A lysine stands out on an exposed turn of the target, at the place where lipoyl domains typically carry their cofactor. The target is the lipoyl-binding domain of the dihydrolipoyllysine-residue acetyltransferase component of the Bacillus subtilis acetoin cleaving system, and its partner here is a 69-residue minibinder. All structures and binding outcomes are computed predictions, not measurements.

Target sequence: AVKVVMPKLGMAMKQGEVSIWNKKVGDPVEKGESIASIQSEKIEMEIEAPEKGTLIDIKVKEGEEVPPGTAICYIG

Starting binder: GPKYVKVAIFKQGKSGIFELVDENGNEIFIPYDKPMSDEELKKLARRLAKEHYPEVKEIEIEIKPIDPQ

Modelled complex:
Amino acid sequence: AVKVVMPKLGMAMKQGEVSIWNKKVGDPVEKGESIASIQSEKIEMEIEAPEKGTLIDIKVKEGEEVPPGTAICYIG
Amino acid sequence: GPKYVKVAIFKQGKSGIFELVDENGNEIFIPYDKPMSDEELKKLARRLAKEHYPEVKEIEIEIKPIDPQ
Repeated sequence: AVKVVMPKLGMAMKQGEVSIWNKKVGDPVEKGESIASIQSEKIEMEIEAPEKGTLIDIKVKEGEEVPPGTAICYIG
Repeated sequence: GPKYVKVAIFKQGKSGIFELVDENGNEIFIPYDKPMSDEELKKLARRLAKEHYPEVKEIEIEIKPIDPQ
């Protein structure tokens, strides 16, 4: 399974939030397809699936703040 | 204005984000949402640095995968 993490954007980023999940567990995903929107104090961006597969696990709920490096989902 | 800018490009497959950091530590984030080659990204990074910092003399550019940590 491919682990997808909350990225670290800039040295000052302490927390990031998944603002929206664009996919549900069980959904197929293509490489490069947006699976979630994340935000921090300074920016909002979309996270792409790094590989083709199925979204098999969501670790972080919409609205939940987590530090960079935290697994937010897995693709299998 | 600032004469040195570092541009980090956090690249994904179809999208990513430019982080421009001037010599005073101020950050500007500029997202992009279309696939670009490394060469296209470096060209755009230089243009963005010059647009935001007209007096810039040195631009340092680094492409990074979005989840390096």

That lysine, target Lys42, forms a salt bridge with binder Glu27. Binder Phe10, Ile17, Phe29 and Ile66 cover a hydrophobic patch of target Pro7, Leu9, Ile43 and Met45, while the binder loop from Gln12 to Ser15 hydrogen-bonds to target Glu46 and Glu48. Each mutant is made from, and compared with, the baseline, meaning the best design so far.

## Mutant 1: Asp67Asn

Binder Asp67, in the C-terminal tail, only grazes target Val5. In this model, Asp67Asn appears to leave the binder better at binding the target. Asn67 hydrogen-bonds to the backbone of target Lys3 and Val5 and rests against Val4, and binder Gln69 gains a bond to the Lys3 backbone. An amide can donate hydrogen bonds as well as accept them, which probably suits this strand better than a carboxylate. This mutant becomes the baseline.

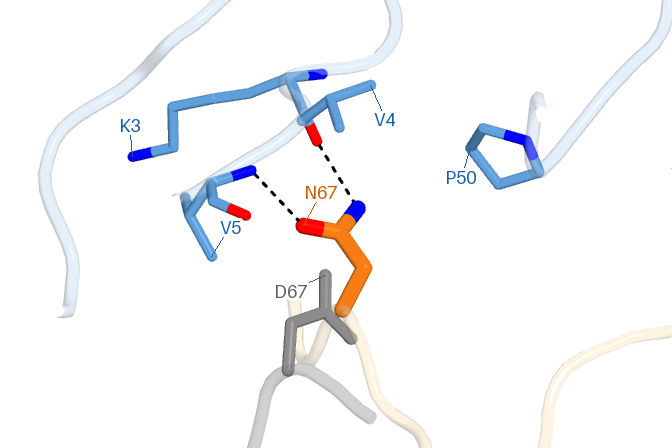
Asp67Asn beside target Lys3, Val4, Val5 and Pro50, with the old side chain gray, the new one orange and target residues blue. Dashes in these pictures mark polar contacts in a single prediction; the text counts only contacts that most of the models share.

## Mutant 2: Ile17Trp and Asn67Lys

Ile17, on the binder's second strand, touches target Ile43 and Met45, and Asn67 holds the target backbone at Lys3 and Val5. Ile17Trp with Asn67Lys pushes predicted binding sharply downward. No reliable bound arrangement emerges. Crowding by tryptophan or loss of the amide could be responsible, but the effects cannot be separated. Neither edit is kept.

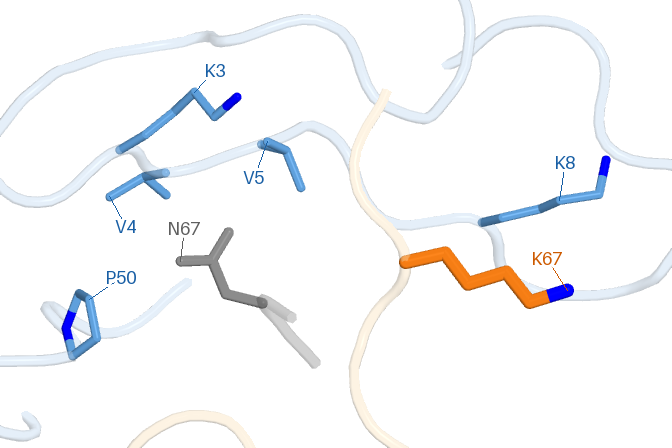
Asn67Lys, overlaid on the earlier design's pose, near target Lys3, Val4 and Val5.

## Mutant 3: Gln12His

Binder Gln12 hydrogen-bonds to the backbone of target Glu46 and Glu48 and lies against Glu48. Gln12His, placed in the baseline, shifts modelled binding very unfavorably. The model cannot place the binder with confidence. Histidine has a donor and an acceptor, but its ring probably cannot position them as glutamine does.

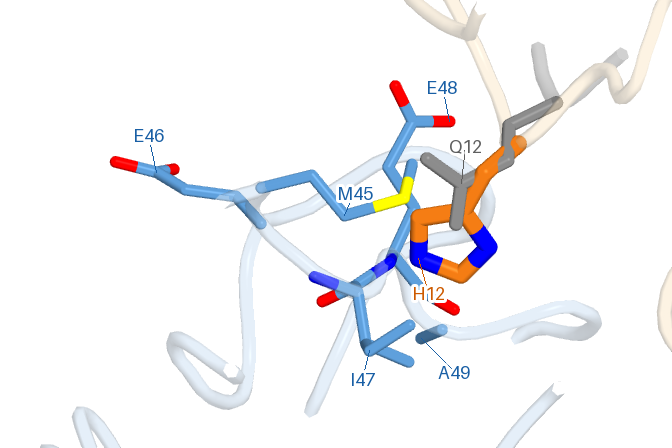
Gln12His, overlaid on the earlier design's pose, beside target Met45 to Ala49.

## Mutant 4: Gln12Thr

Gln12Thr exchanges the same backbone-binding amide for a hydroxyl. With it, the binder likely ranks far below the baseline. The predicted complex is uncertain, and threonine may simply be too short to reach the target backbone.

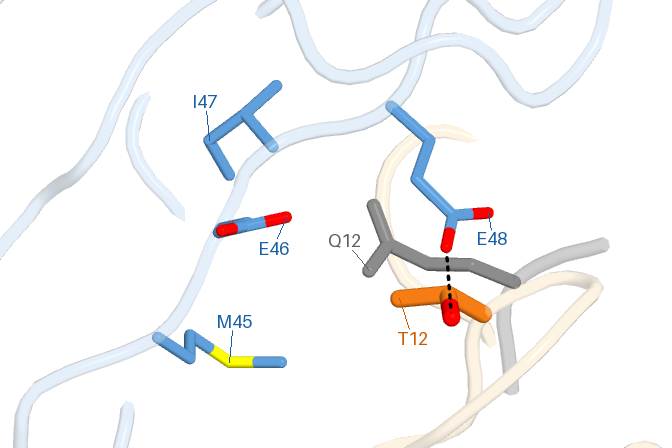
Gln12Thr beside target Met45 to Glu48.

## Mutant 5: Ile66Leu

Ile66, in the binder's tail, sits against target Pro7 and Met45. With Ile66Leu, the binder is predicted to bind about as before. Leucine touches the same residues, suggesting that this spot tolerates either branching pattern. The baseline keeps Ile66.

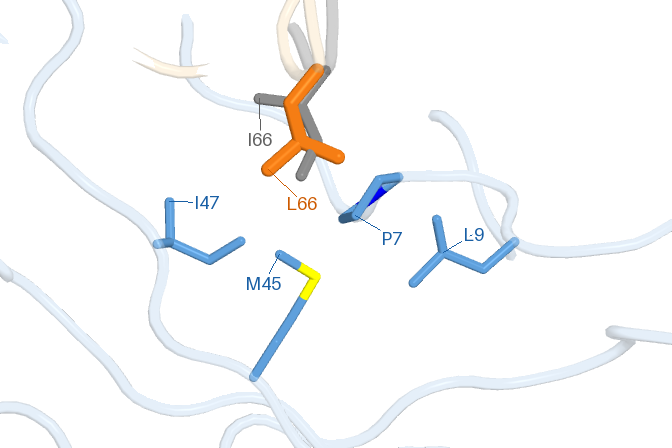
Ile66Leu near target Pro7, Leu9, Met45 and Ile47.

## Mutant 6: Gln12Phe

Gln12Phe puts an aromatic ring where the binder's amide meets target Glu46 and Glu48. Against the target, this mutant is predicted to perform far worse than the baseline. No trustworthy pose results, plausibly because the ring adds bulk and cannot replace the hydrogen bonds.

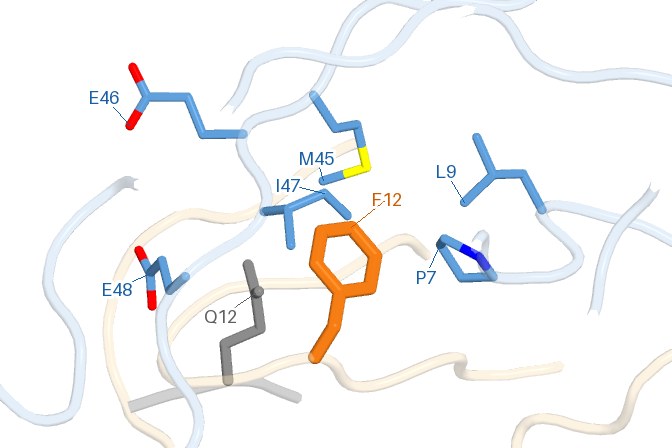
Gln12Phe near target Pro7, Leu9 and Met45 to Glu48.

## Mutant 7: Gln12Ala

Gln12Ala trims the side chain that reaches the target backbone to a methyl group. In this model, it appears to leave the binder much worse at binding. The placement is again unresolved. Since alanine is unlikely to crowd anything, the loss of glutamine's own contacts is the likelier cause.

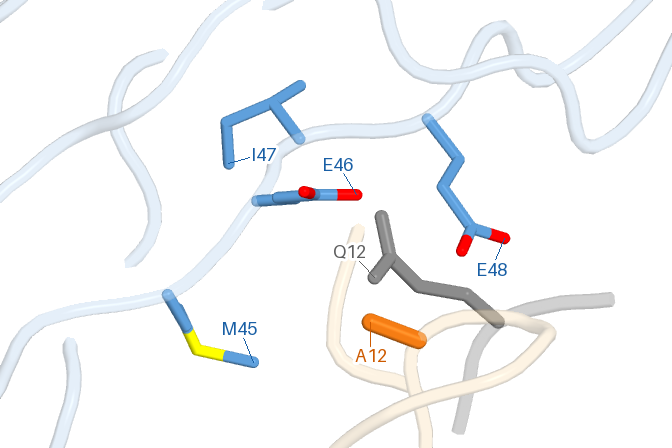
Gln12Ala beside target Met45 to Glu48.

## Mutant 8: Gln12Lys

Gln12Lys brings a positive charge to the binder position touching target Glu46 and Glu48. It pushes predicted binding steeply downward, and the complex remains ill defined. Glutamine bonds to the backbone of these glutamates, so a charge complementary to their side chains is probably no substitute. Gln12 stays.

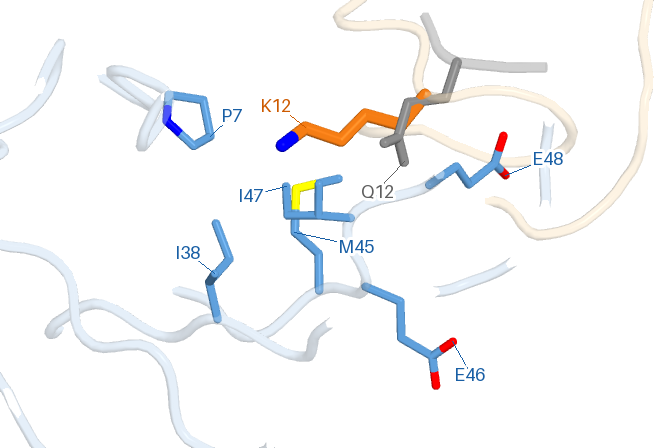
Gln12Lys, overlaid on the earlier design's pose, near target Ile38 and Met45 to Glu48.

## Mutant 9: Lys14Gly and Val21Ile

Binder Lys14 leans on target Gly32 and bonds through its backbone to Glu48, while Val21, on the binder's second strand, has no lasting target contact. Placed in the baseline, Lys14Gly and Val21Ile shift computed binding unfavorably. Gly14 keeps the backbone bond but loses the Gly32 contact, and Ile21 makes no steady contact either. Lost packing and a floppier loop are plausible causes, though neither edit is tested alone. Both are dropped.

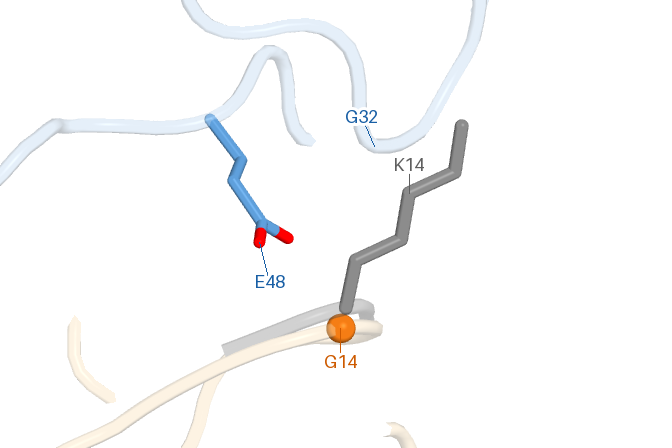
Lys14Gly beside target Gly32 and Glu48.

## Mutant 10: Gln69Trp

The binder's terminal Gln69 touches target Lys3 and hydrogen-bonds to its backbone. With Gln69Trp, the binder likely ranks below the baseline in predicted binding. Tryptophan still lies against Lys3 but loses the bond, for which its larger surface apparently does not compensate. Gln69 stays.

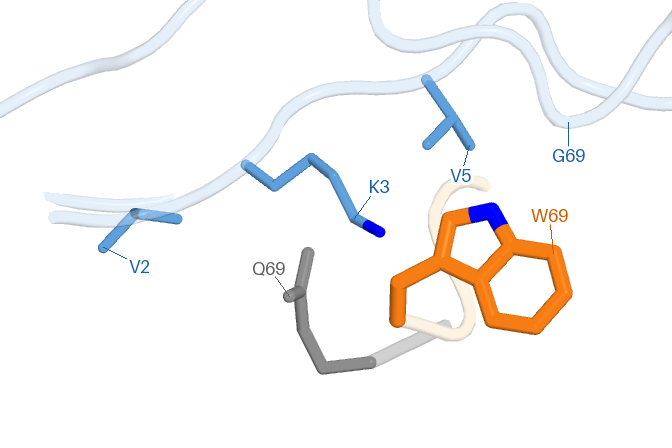
Gln69Trp near target Val2, Lys3 and Val5.

## Mutant 11: Phe10Tyr and Gly13Arg

Phe10, on the binder's first strand, contacts target Leu9, and binder Gly13 bonds through its backbone to target Glu48. With Phe10Tyr and Gly13Arg, the model suggests, the binder may well bind more avidly. The old contacts persist. Tyr10 adds a hydrogen bond to the backbone of target Gly10, and Arg13 lies along target Lys31 and Gly32, despite sharing that lysine's charge. Either addition could explain the gain, and both edits enter the baseline.

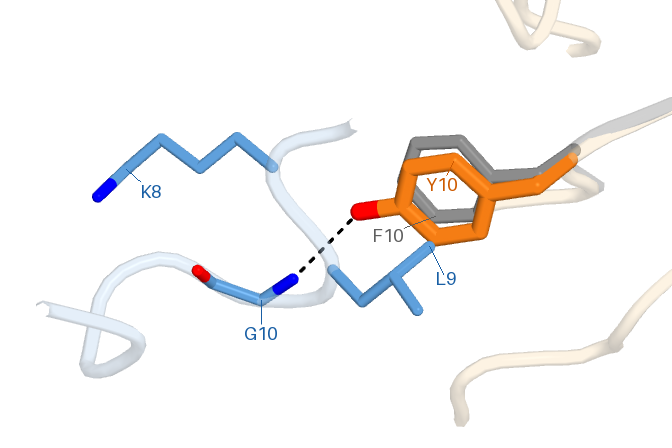
Phe10Tyr beside target Lys8, Leu9 and Gly10.

## Mutant 12: Pro31Lys

Pro31, on the binder's third strand, makes no consistent target contact. The Pro31Lys mutant is predicted to perform better than the baseline. Binder Lys31 meets target Ile43 and hydrogen-bonds to the Glu44 backbone, which probably accounts for the gain. Removing proline also frees a backbone NH.

Elsewhere, binder Asn67 gains contact with target Val5 and Pro50 but loses its bond to Lys3. Binder Gln69 reaches target Val2, and binder Phe29 leaves target Leu9. The edit is carried forward.

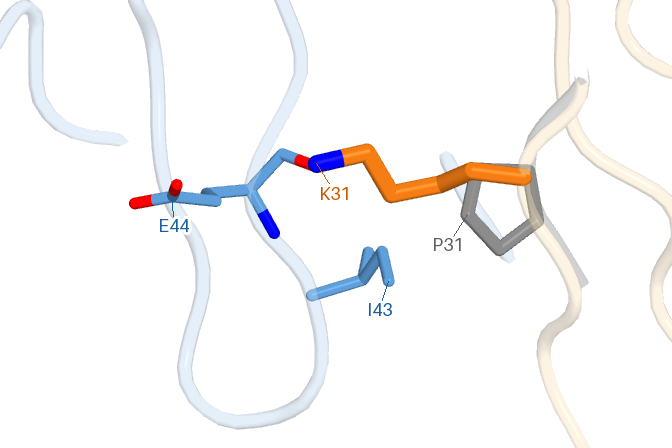
Pro31Lys beside target Ile43 and Glu44.

## Mutant 13: Gln69Tyr

Binder Gln69 now rests against target Val2 and Glu51. In this model, Gln69Tyr appears to leave the binder worse at binding. Tyrosine settles on target Lys3 and Val5. Binder Asn67 regains its Lys3 bond but loses packing against Val4 and Val5, while binder Phe29 recovers target Leu9 and binder Ile17 parts from target Ile43. The ring may be nudging the interface into a poorer fit, and the edit is not kept.

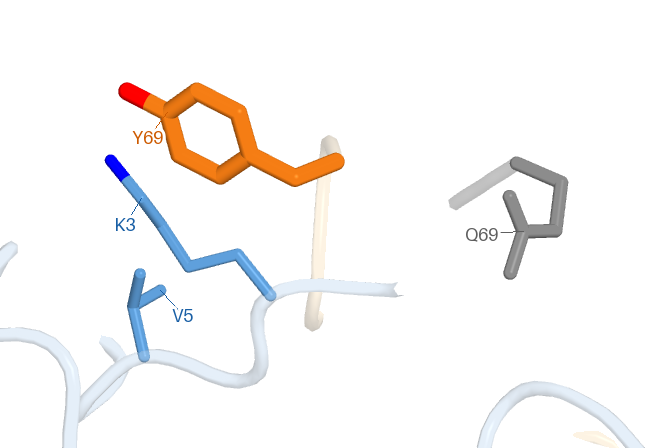
Gln69Tyr near target Lys3 and Val5, with the old binder overlaid on the new pose.

## Mutant 14: Ile66Val

Ile66Val shortens the binder side chain covering target Pro7 and Met45. It moves predicted binding essentially nowhere. Valine keeps only the Pro7 contact, but binder Gln12 now touches target Met45 and binder Phe29 touches target Leu9, perhaps compensating. Ile66 stays.

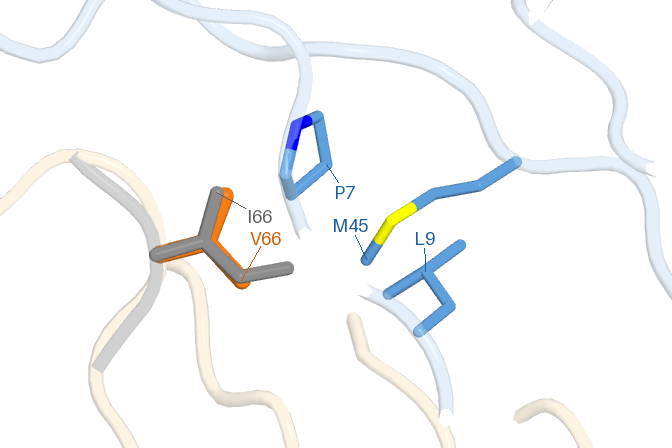
Ile66Val near target Pro7, Leu9 and Met45.

## Mutant 15: Lys31His

Binder Lys31 contacts target Ile43 and bonds to the Glu44 backbone. Lys31His, placed in the baseline, leaves computed binding about where it was. Histidine preserves both interactions, suggesting that they matter more than lysine's charge. The baseline keeps Lys31.

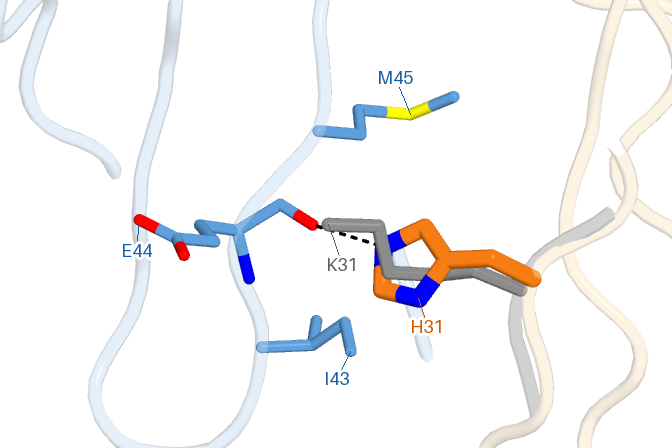
Lys31His beside target Ile43, Glu44 and Met45.

## Mutant 16: Ser15Tyr and Gln69Trp

Binder Ser15 bonds to target Glu48 through both backbone and hydroxyl, and binder Gln69 touches target Val2 and Glu51. With Ser15Tyr and Gln69Trp, the binder is expected to rank far below the baseline. Tyr15 lies against target Glu46 and Glu48 but keeps only the backbone bond, and Trp69 meets target Val2 and Pro50.

Binder Lys14 and Asn67 lose packing against target Gly32 and Val5, respectively, and binder Lys31 loses its Glu44 bond, although Phe29 regains target Leu9. Bulk in the loop may add to the cost seen earlier for Trp69, but Ser15Tyr is not tested alone. Neither edit is kept.

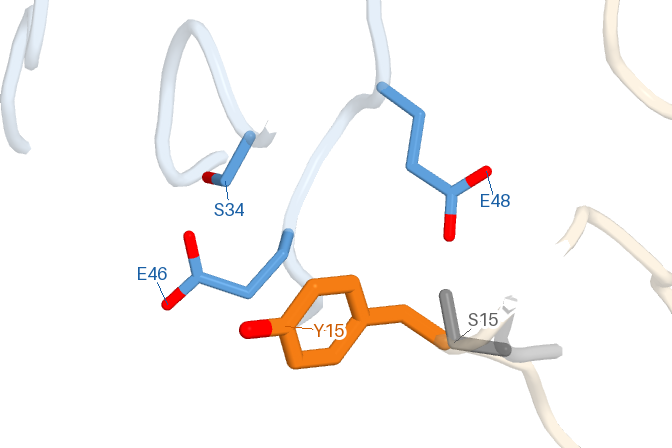
Ser15Tyr near target Ser34, Glu46 and Glu48.

## What the target wants

The best design is mutant 12, which carries Phe10Tyr, Gly13Arg, Pro31Lys and Asp67Asn. It has a confidently modelled interface and is predicted to bind far better than the starting binder.

Final binder: GPKYVKVAIYKQRKSGIFELVDENGNEIFIKYDKPMSDEELKKLARRLAKEHYPEVKEIEIEIKPINPQ

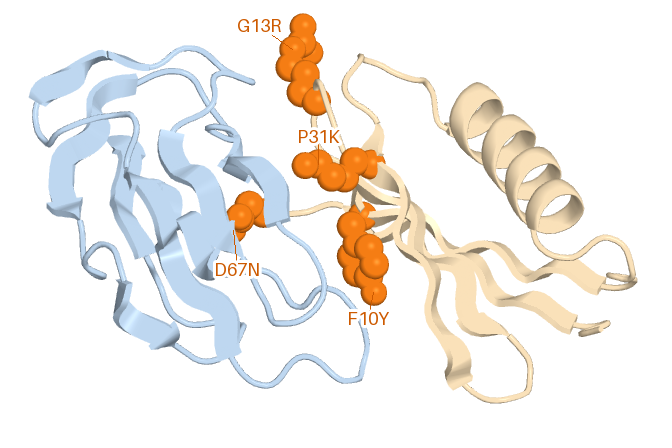
The final complex, with the target pale blue, the binder pale orange and side chains that differ from the start as orange spheres.

The predictions favor a binder that hydrogen-bonds to exposed target backbone around a hydrophobic patch. The clearest preference is for glutamine at binder position 12, facing target Glu46 and Glu48, where every replacement tried fares far worse. Position 67 favors a neutral amide over a carboxylate, and position 31 takes lysine or histidine in preference to proline beside target Ile43 and Glu44. Binder Tyr10 and Arg13 are favored as a pair.

Binder Ile17, Phe29 and Ile66 supply hydrophobic cover, with leucine or valine serving about equally at 66. The salt bridge from binder Glu27 to target Lys42 persists, though its worth is untested. The predictions argue against large aromatic residues at binder position 69. On the weaker evidence of paired edits, they also discourage bulky rings at 15 and 17, glycine at 14 and lysine at 67.